# Tuning a helical minibinder against a DUF1579 protein

The surface this binder covers is a stretch of β-strands and adjoining loops, rich in alanine, proline and accessible backbone. It belongs to a DUF1579 domain-containing protein from Gammaproteobacteria.

Target: MRKLHIAALSTAALLLSATAFAGDGFSPDEAFQTMLKLEGKWAGEAQVVPVGQSRDDAAVSATSVSFKNIGNSSVMQTFAAGTPAEMVSMYHQNGKEELIHTHYCAIGNQPSMTFRDSGEEGVIDFRFTKGTNMDVASSPHAHHSFMRMIDENTYETRTENWGGGKVTSVRYTTMKRVAE

Starting minibinder: MSEKDKKLAEVLDRVEEALKKSGDAGEMNKKAFRSVISRLRKMIAEGKSQFEKFPAMFELFQLLANTTTGVIKYPGLTPELARELATQVKALLQ

Folding the sequences together gives this model.
Amino acid sequence: MRKLHIAALSTAALLLSATAFAGDGFSPDEAFQTMLKLEGKWAGEAQVVPVGQSRDDAAVSATSVSFKNIGNSSVMQTFAAGTPAEMVSMYHQNGKEELIHTHYCAIGNQPSMTFRDSGEEGVIDFRFTKGTNMDVASSPHAHHSFMRMIDENTYETRTENWGGGKVTSVRYTTMKRVAE
Amino acid sequence: MSEKDKKLAEVLDRVEEALKKSGDAGEMNKKAFRSVISRLRKMIAEGKSQFEKFPAMFELFQLLANTTTGVIKYPGLTPELARELATQVKALLQ
């Protein structure tokens, strides 16, 4: 049972219509509509935390990304544009029931992930499904990742980096929208 | 020590030398450079596998690549040098 604000609106909750009790996890379409709103430039801080180490001990570095709405049908996220570490993530729907994230990594592989409703408000959770130019049992790659929408101008991320078939580090970011 | 470890150690030496000329600009990122260099040197000395070093090597790669934008200006770690060193680390990640 995801929540219990329910009874309150009672019959109107039966009226239902969802409006009064929306607030748990996103549907795939709600997640995509949220991602469309990310358009623009973002800057923030990243920490990479090897398994077995404390996040509090991890060094902090600057990071930036941009998002672009591609015809209201997909979202392009660009990392480190113009540098040797330039990478792109593409997000698109397959109907309204599935949201797909494919990452095009600077190391030359393409892990792909599918949205999962985490049950948590504001979370867009991507679970690894497959990849090209990699073997999931051995190759280093980005695996599961998620975003937490804090507000219109702030989000956080957590991405598992895998190698040898298991998580080896986790990358955390806190990102703020850059005013133009 | 492996050939990849020798090449990585040479990159670490060059990054450290380049950063010696920097003042206080970019101190957060300089701390990140020092941290990743220290970790990688320890892993090399301990004979860690490529998989064990990969997260730190990728972190170094991203730090060097970010320097190529010129947003943080290090006197000794110029965008040109940072691009050269990032390219070398990328080759070692292959």

The binder's second helix sets Met28 and Asn29 against the strand around target Ala62. Its third lays Phe54, Phe58 and Phe61 across target Pro140, Ile107, Met87 and Ala85, and its fourth meets target Pro84. All structures and binding effects here are computed, not measured. Each mutant is compared with its parent, the best design so far.

## Ala65Gly

The model gives Ala65Gly improved binding. Binder Ala65 rests on target Ala85, which glycine only grazes, while binder Phe58, Asn66 and Thr69 gain contacts with target Cys105, Thr63 and Ala80, respectively. Losing the methyl may let the helix settle closer. This becomes the parent.

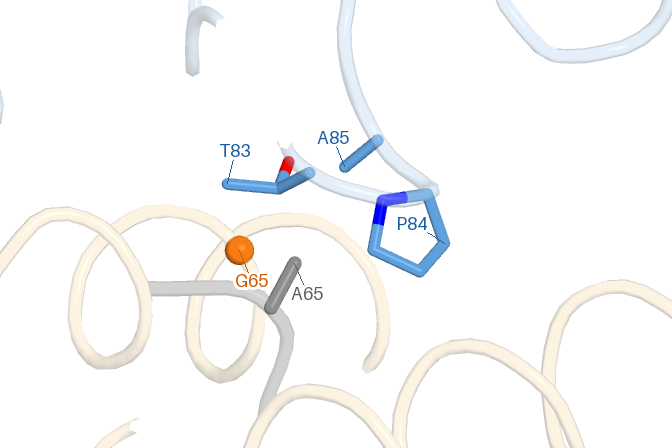
Ala65Gly, old side chain gray and new orange, with target Thr83, Pro84 and Ala85 in blue. The close-ups each come from a single predicted structure, whose polar contacts are dashed; only those that persist from model to model count as bonds in the text.

## Thr69Arg/Arg83Ala

Thr69Arg/Arg83Ala yields a binder predicted to grip about as firmly. Arg69 adds a hydrogen bond to the backbone of target Ala81, while binder residues 83 and 90 lose theirs to target Gly82 and Pro84. These effects may cancel, and the parent stays.

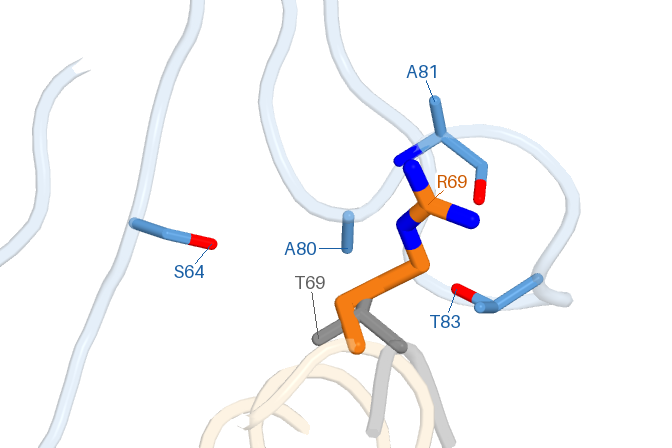
Thr69Arg beside target Ala80, Ala81 and Thr83.

## Asn29Ile

Computed binding falls sharply with Asn29Ile. Asparagine hydrogen-bonds to the backbone of target Ala62, whereas isoleucine can only lean on that residue, which probably explains the cost. Binder Met28 also leaves target Glu45.

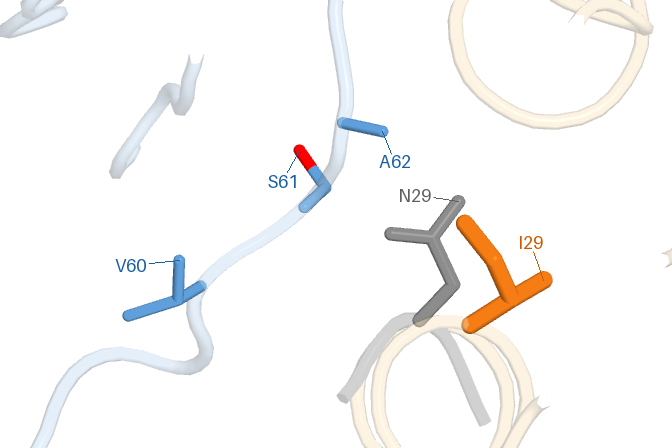
Asn29Ile with target Val60, Ser61 and Ala62.

## Ile72Thr/Leu93Arg

Ile72Thr/Leu93Arg is expected to weaken binding greatly. In a binder loop, threonine gives up most of Ile72's packing against target Ala62. Arg93 gains hydrogen bonds to the backbone of target Ala106 and Ile107, but binder Asn66 and Lys90 lose contacts. Either change could be responsible.

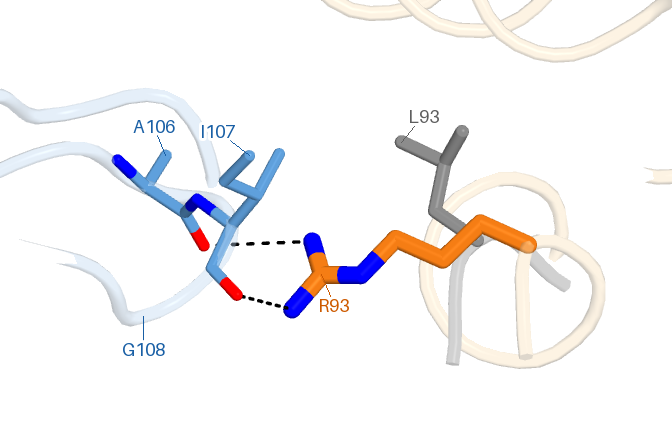
Leu93Arg near target Ala106, Ile107 and Gly108.

## Phe58Leu/Lys90Glu

Modelling Phe58Leu/Lys90Glu gives severely impaired binding. The ring spans target Met87, Cys105 and Ile107, whereas leucine just reaches Ile107. Glu90 also drops lysine's bond to the backbone of target Pro84. I suspect the uncovered hydrophobic patch, though neither change is isolated.

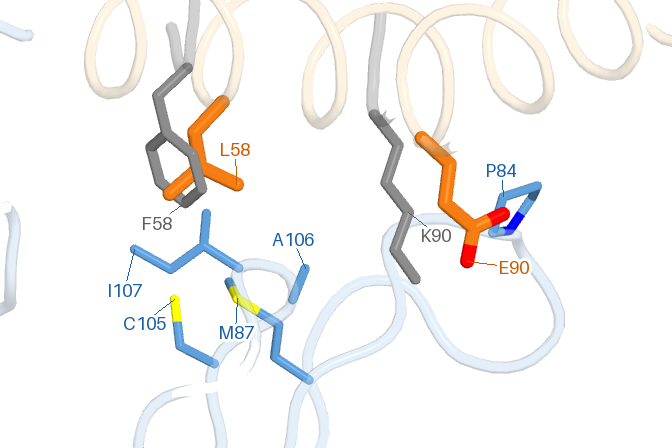
Phe58Leu/Lys90Glu with target Pro84, Met87, Cys105 and Ile107.

## Gly65Asp

Gly65Asp yields a much looser predicted grip. Aspartate hydrogen-bonds to target Thr83 and presses on Ala85, but the binder's Phe58 and Asn66 contacts that arrived with glycine disappear. There seems to be too little room for a carboxylate.

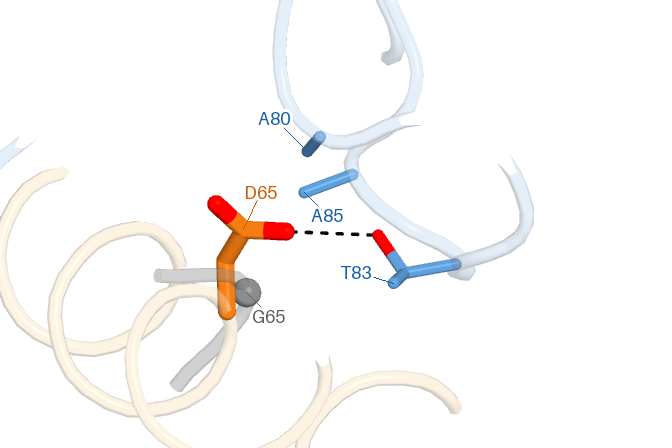
Gly65Asp among target Ala80, Thr83 and Ala85.

## Pro55Leu/Lys90Leu

Predicted binding drops steeply with Pro55Leu/Lys90Leu. Leu55 sits against target Thr168, which proline only brushes, and Leu90 cannot keep the backbone bond to target Pro84. Covering a polar spot with leucine may hurt, but the contacts leave the cause open.

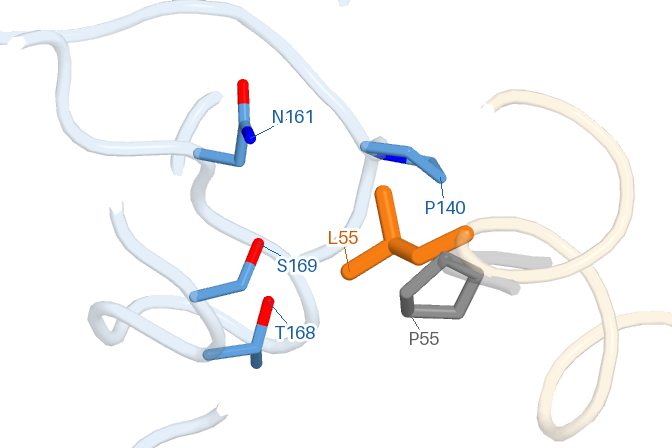
Pro55Leu near target Asn161, Thr168 and Ser169.

## Phe61Gln

Phe61Gln is expected to weaken binding substantially. Glutamine keeps target Ala85 but loses Pro84 and Ala106, and a new bond from binder Gln62 to the Ala85 backbone does not compensate. An amide probably suits these nonpolar neighbours poorly.

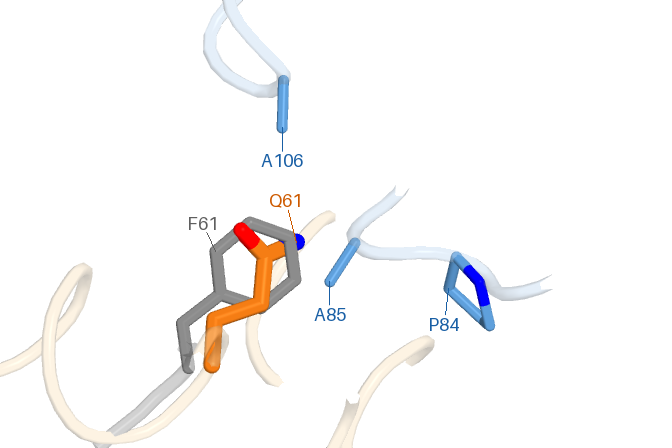
Phe61Gln facing target Pro84, Ala85 and Ala106.

## Pro55Asp/Phe61Leu

For Pro55Asp/Phe61Leu, the model shows improved binding. Asp55 replaces proline's glancing contact with hydrogen bonds to target Thr168 and Ser169, natural partners for a carboxylate. Leu61 keeps only target Ala85, as glutamine does, but is nonpolar, and binder Lys90 gains packing against target Pro84. Both changes enter the parent and share the credit.

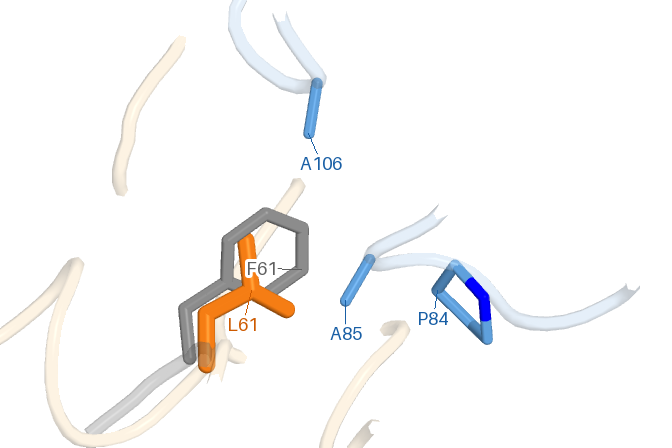
Phe61Leu facing target Pro84, Ala85 and Ala106.

## Asn29Asp/Gln62Val

Asn29Asp/Gln62Val yields a firmer predicted grip. Asp29 retains a backbone bond to target Ala62. Gln62 skims target Met87 and Arg171, whereas valine finds a hydrophobic partner in Phe79. Binder Asn66 now also meets Phe79 and hydrogen-bonds to target Thr63, and binder Val71 reaches target Ser64. The pair is carried forward.

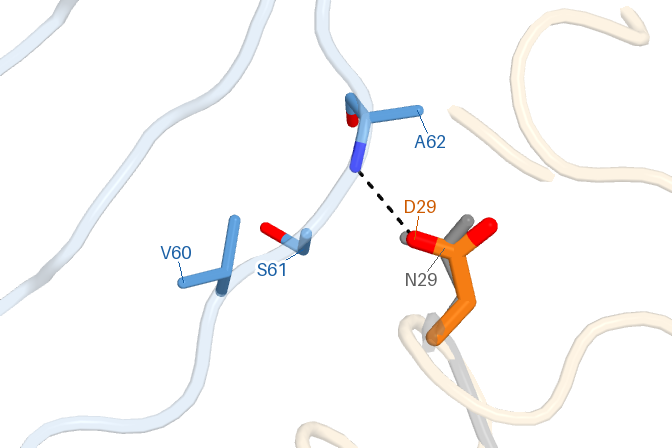
Asn29Asp with target Val60, Ser61 and Ala62.

## Met28Tyr/Asp29Glu

Computed binding decreases with Met28Tyr/Asp29Glu. Tyrosine hydrogen-bonds to target Glu45 but surrenders methionine's packing against Ser61 and Ala62, and the longer Glu29 loses the Ala62 backbone bond. Together they appear to loosen the hold on this strand.

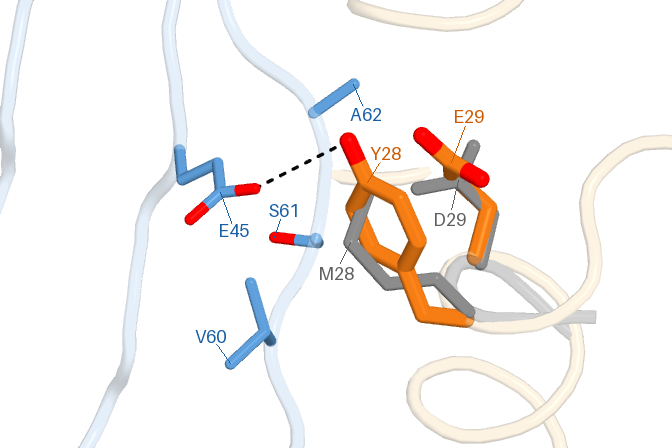
Met28Tyr/Asp29Glu with target Glu45, Val60, Ser61 and Ala62.

## Asp55Lys/Gln94Tyr

Asp55Lys/Gln94Tyr is expected to weaken binding greatly. Lysine forfeits aspartate's bonds to target Thr168 and Ser169, and binder Arg83 slips off target Pro84. The binder's terminal residue hardly touches the target in either form, so position 55 is the likelier cause.

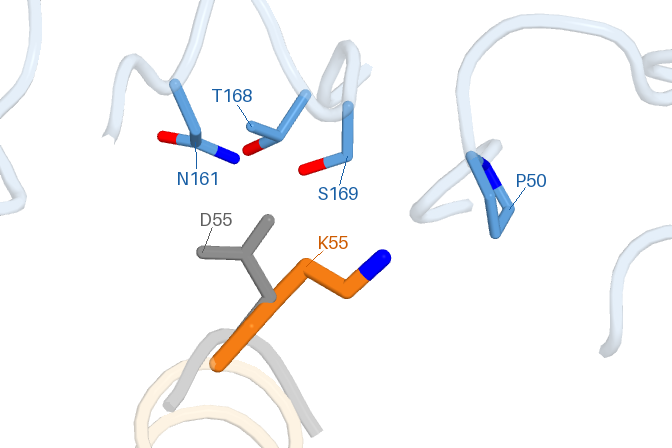
Asp55Lys near target Pro50, Thr168 and Ser169.

## Asp29Arg/Leu61Val

Modelled binding is badly impaired by Asp29Arg/Leu61Val. Valine still contacts target Ala85, but arginine loses the Ala62 backbone bond, and binder Met28 comes off target Glu45, Val60 and Ser61. That suggests the bulky arginine does most of the damage.

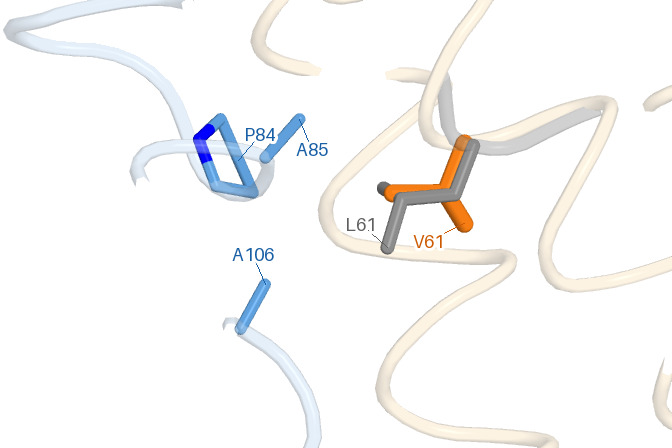
Leu61Val beside target Pro84, Ala85 and Ala106.

## Phe51Asp/Gly65Ala

Phe51Asp/Gly65Ala yields about the same predicted grip, so the parent stays. Asp51 abandons the ring's contacts with target Pro140 and Gly163, while Ala65 rests on target Thr83. Given glycine's earlier advantage, the contacts do not readily explain this tolerance.

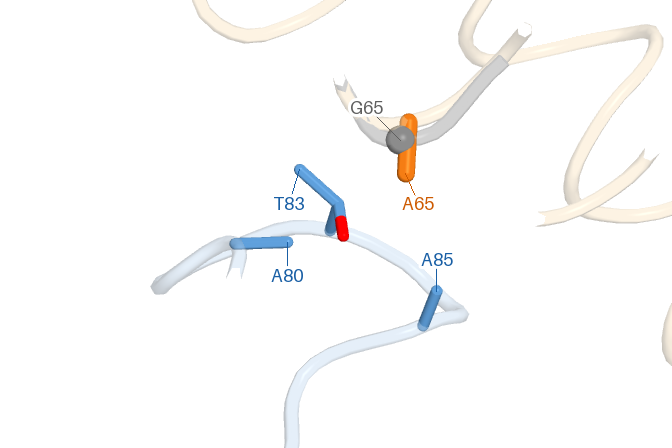
Gly65Ala among target Ala80, Thr83 and Ala85.

## Arg83Ser

Computed binding hardly shifts with Arg83Ser, which is not kept. Serine loses the backbone bond to target Gly82 and most contact with Pro84, while binder Leu93 gains target Ile107. The arginine looks dispensable.

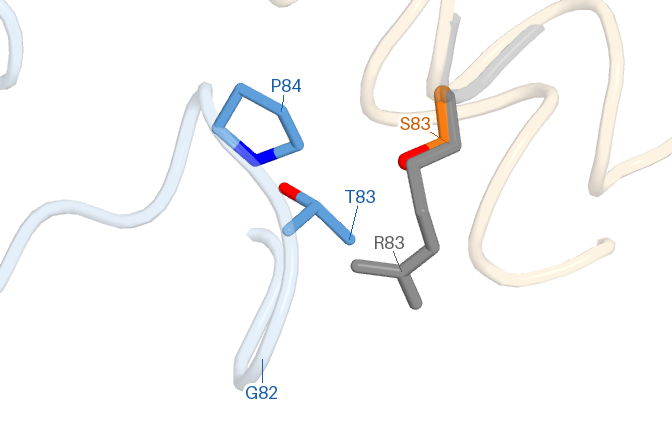
Arg83Ser near target Gly82, Thr83 and Pro84.

## Leu61Met

Leu61Met is expected to leave binding much as it is. Both hydrophobic side chains lie against target Ala85, apparently doing the same job. Leucine stays.

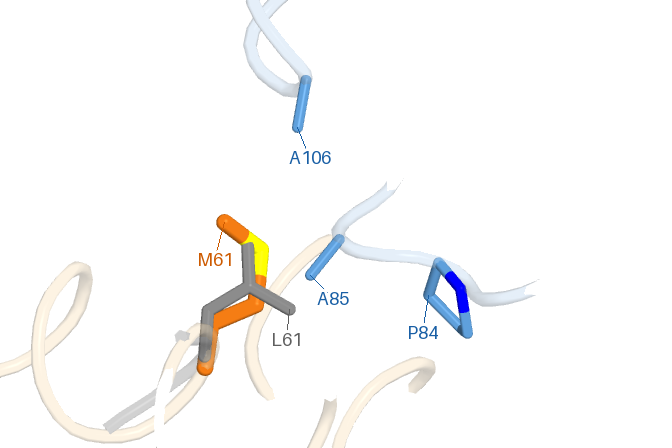
Leu61Met beside target Pro84, Ala85 and Ala106.

## Lys53Met

The model shows essentially unaltered binding for Lys53Met. Although on the binder's third helix, neither side chain makes lasting contact with the target. The parent keeps lysine.

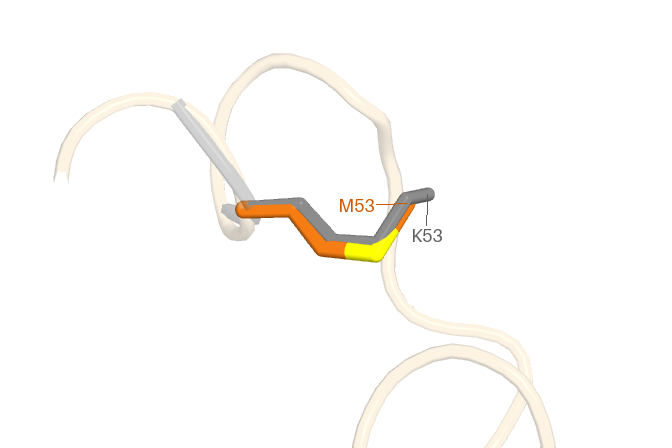
Lys53Met, with no target residue near enough to draw.

## Thr69Ser

Thr69Ser yields a binder predicted to hold about as firmly. Serine trades packing against target Ala80 for a light touch on Thr83, and binder Lys90 loses a backbone bond to target Ala106. Neither contact seems essential, and the parent stands.

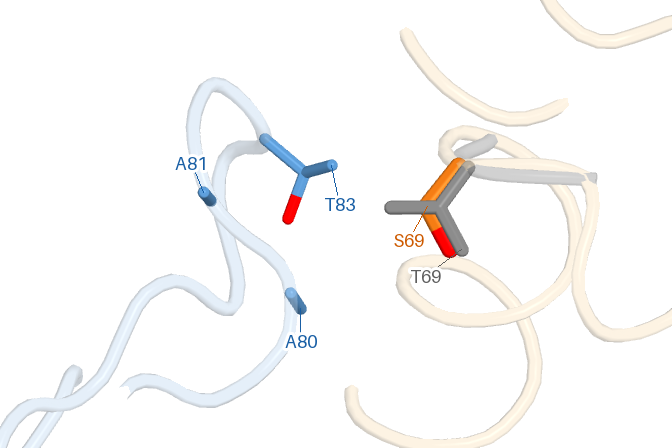
Thr69Ser near target Ala80, Ala81 and Thr83.

## What this target wants from a binder

The best design carries Asn29Asp/Pro55Asp/Phe61Leu/Gln62Val/Ala65Gly. It is predicted to bind far better than the start, with a confidently modelled interface.

Final sequence: MSEKDKKLAEVLDRVEEALKKSGDAGEMDKKAFRSVISRLRKMIAEGKSQFEKFDAMFELLVLLGNTTTGVIKYPGLTPELARELATQVKALLQ

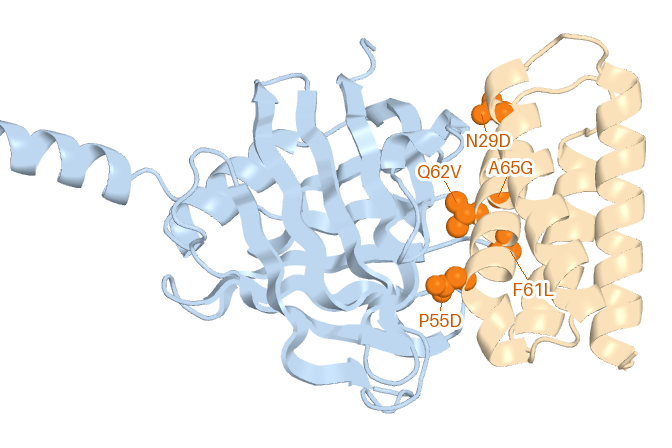
The final complex, target pale blue and binder pale orange, with side chains that differ from the start as orange spheres.

The predictions favor a hydrophobic centre flanked by short hydrogen-bonding side chains. In the centre, binder Phe54 and Phe58 cover the patch around target Ile107, leucine or methionine at 61 meets target Ala85, and Val62 meets target Phe79. On one flank, binder Met28 lies along the strand while asparagine or aspartate at 29 bonds to the backbone of target Ala62. On the other, binder Asp55 pairs with target Thr168 and Ser169. Binder position 65 is best kept tiny, whereas 51, 53, 69 and 83 tolerate the changes tried.

The clearest things to avoid in the binder are isoleucine at 29, glutamine at 61 and aspartate at 65. Paired changes also argue, less certainly, against long side chains at 29, leucine or lysine at 55, shrinking Phe58 or Ile72, and replacing Lys90. An added hydrogen bond is no assurance of better predicted binding when existing packing is lost along with it.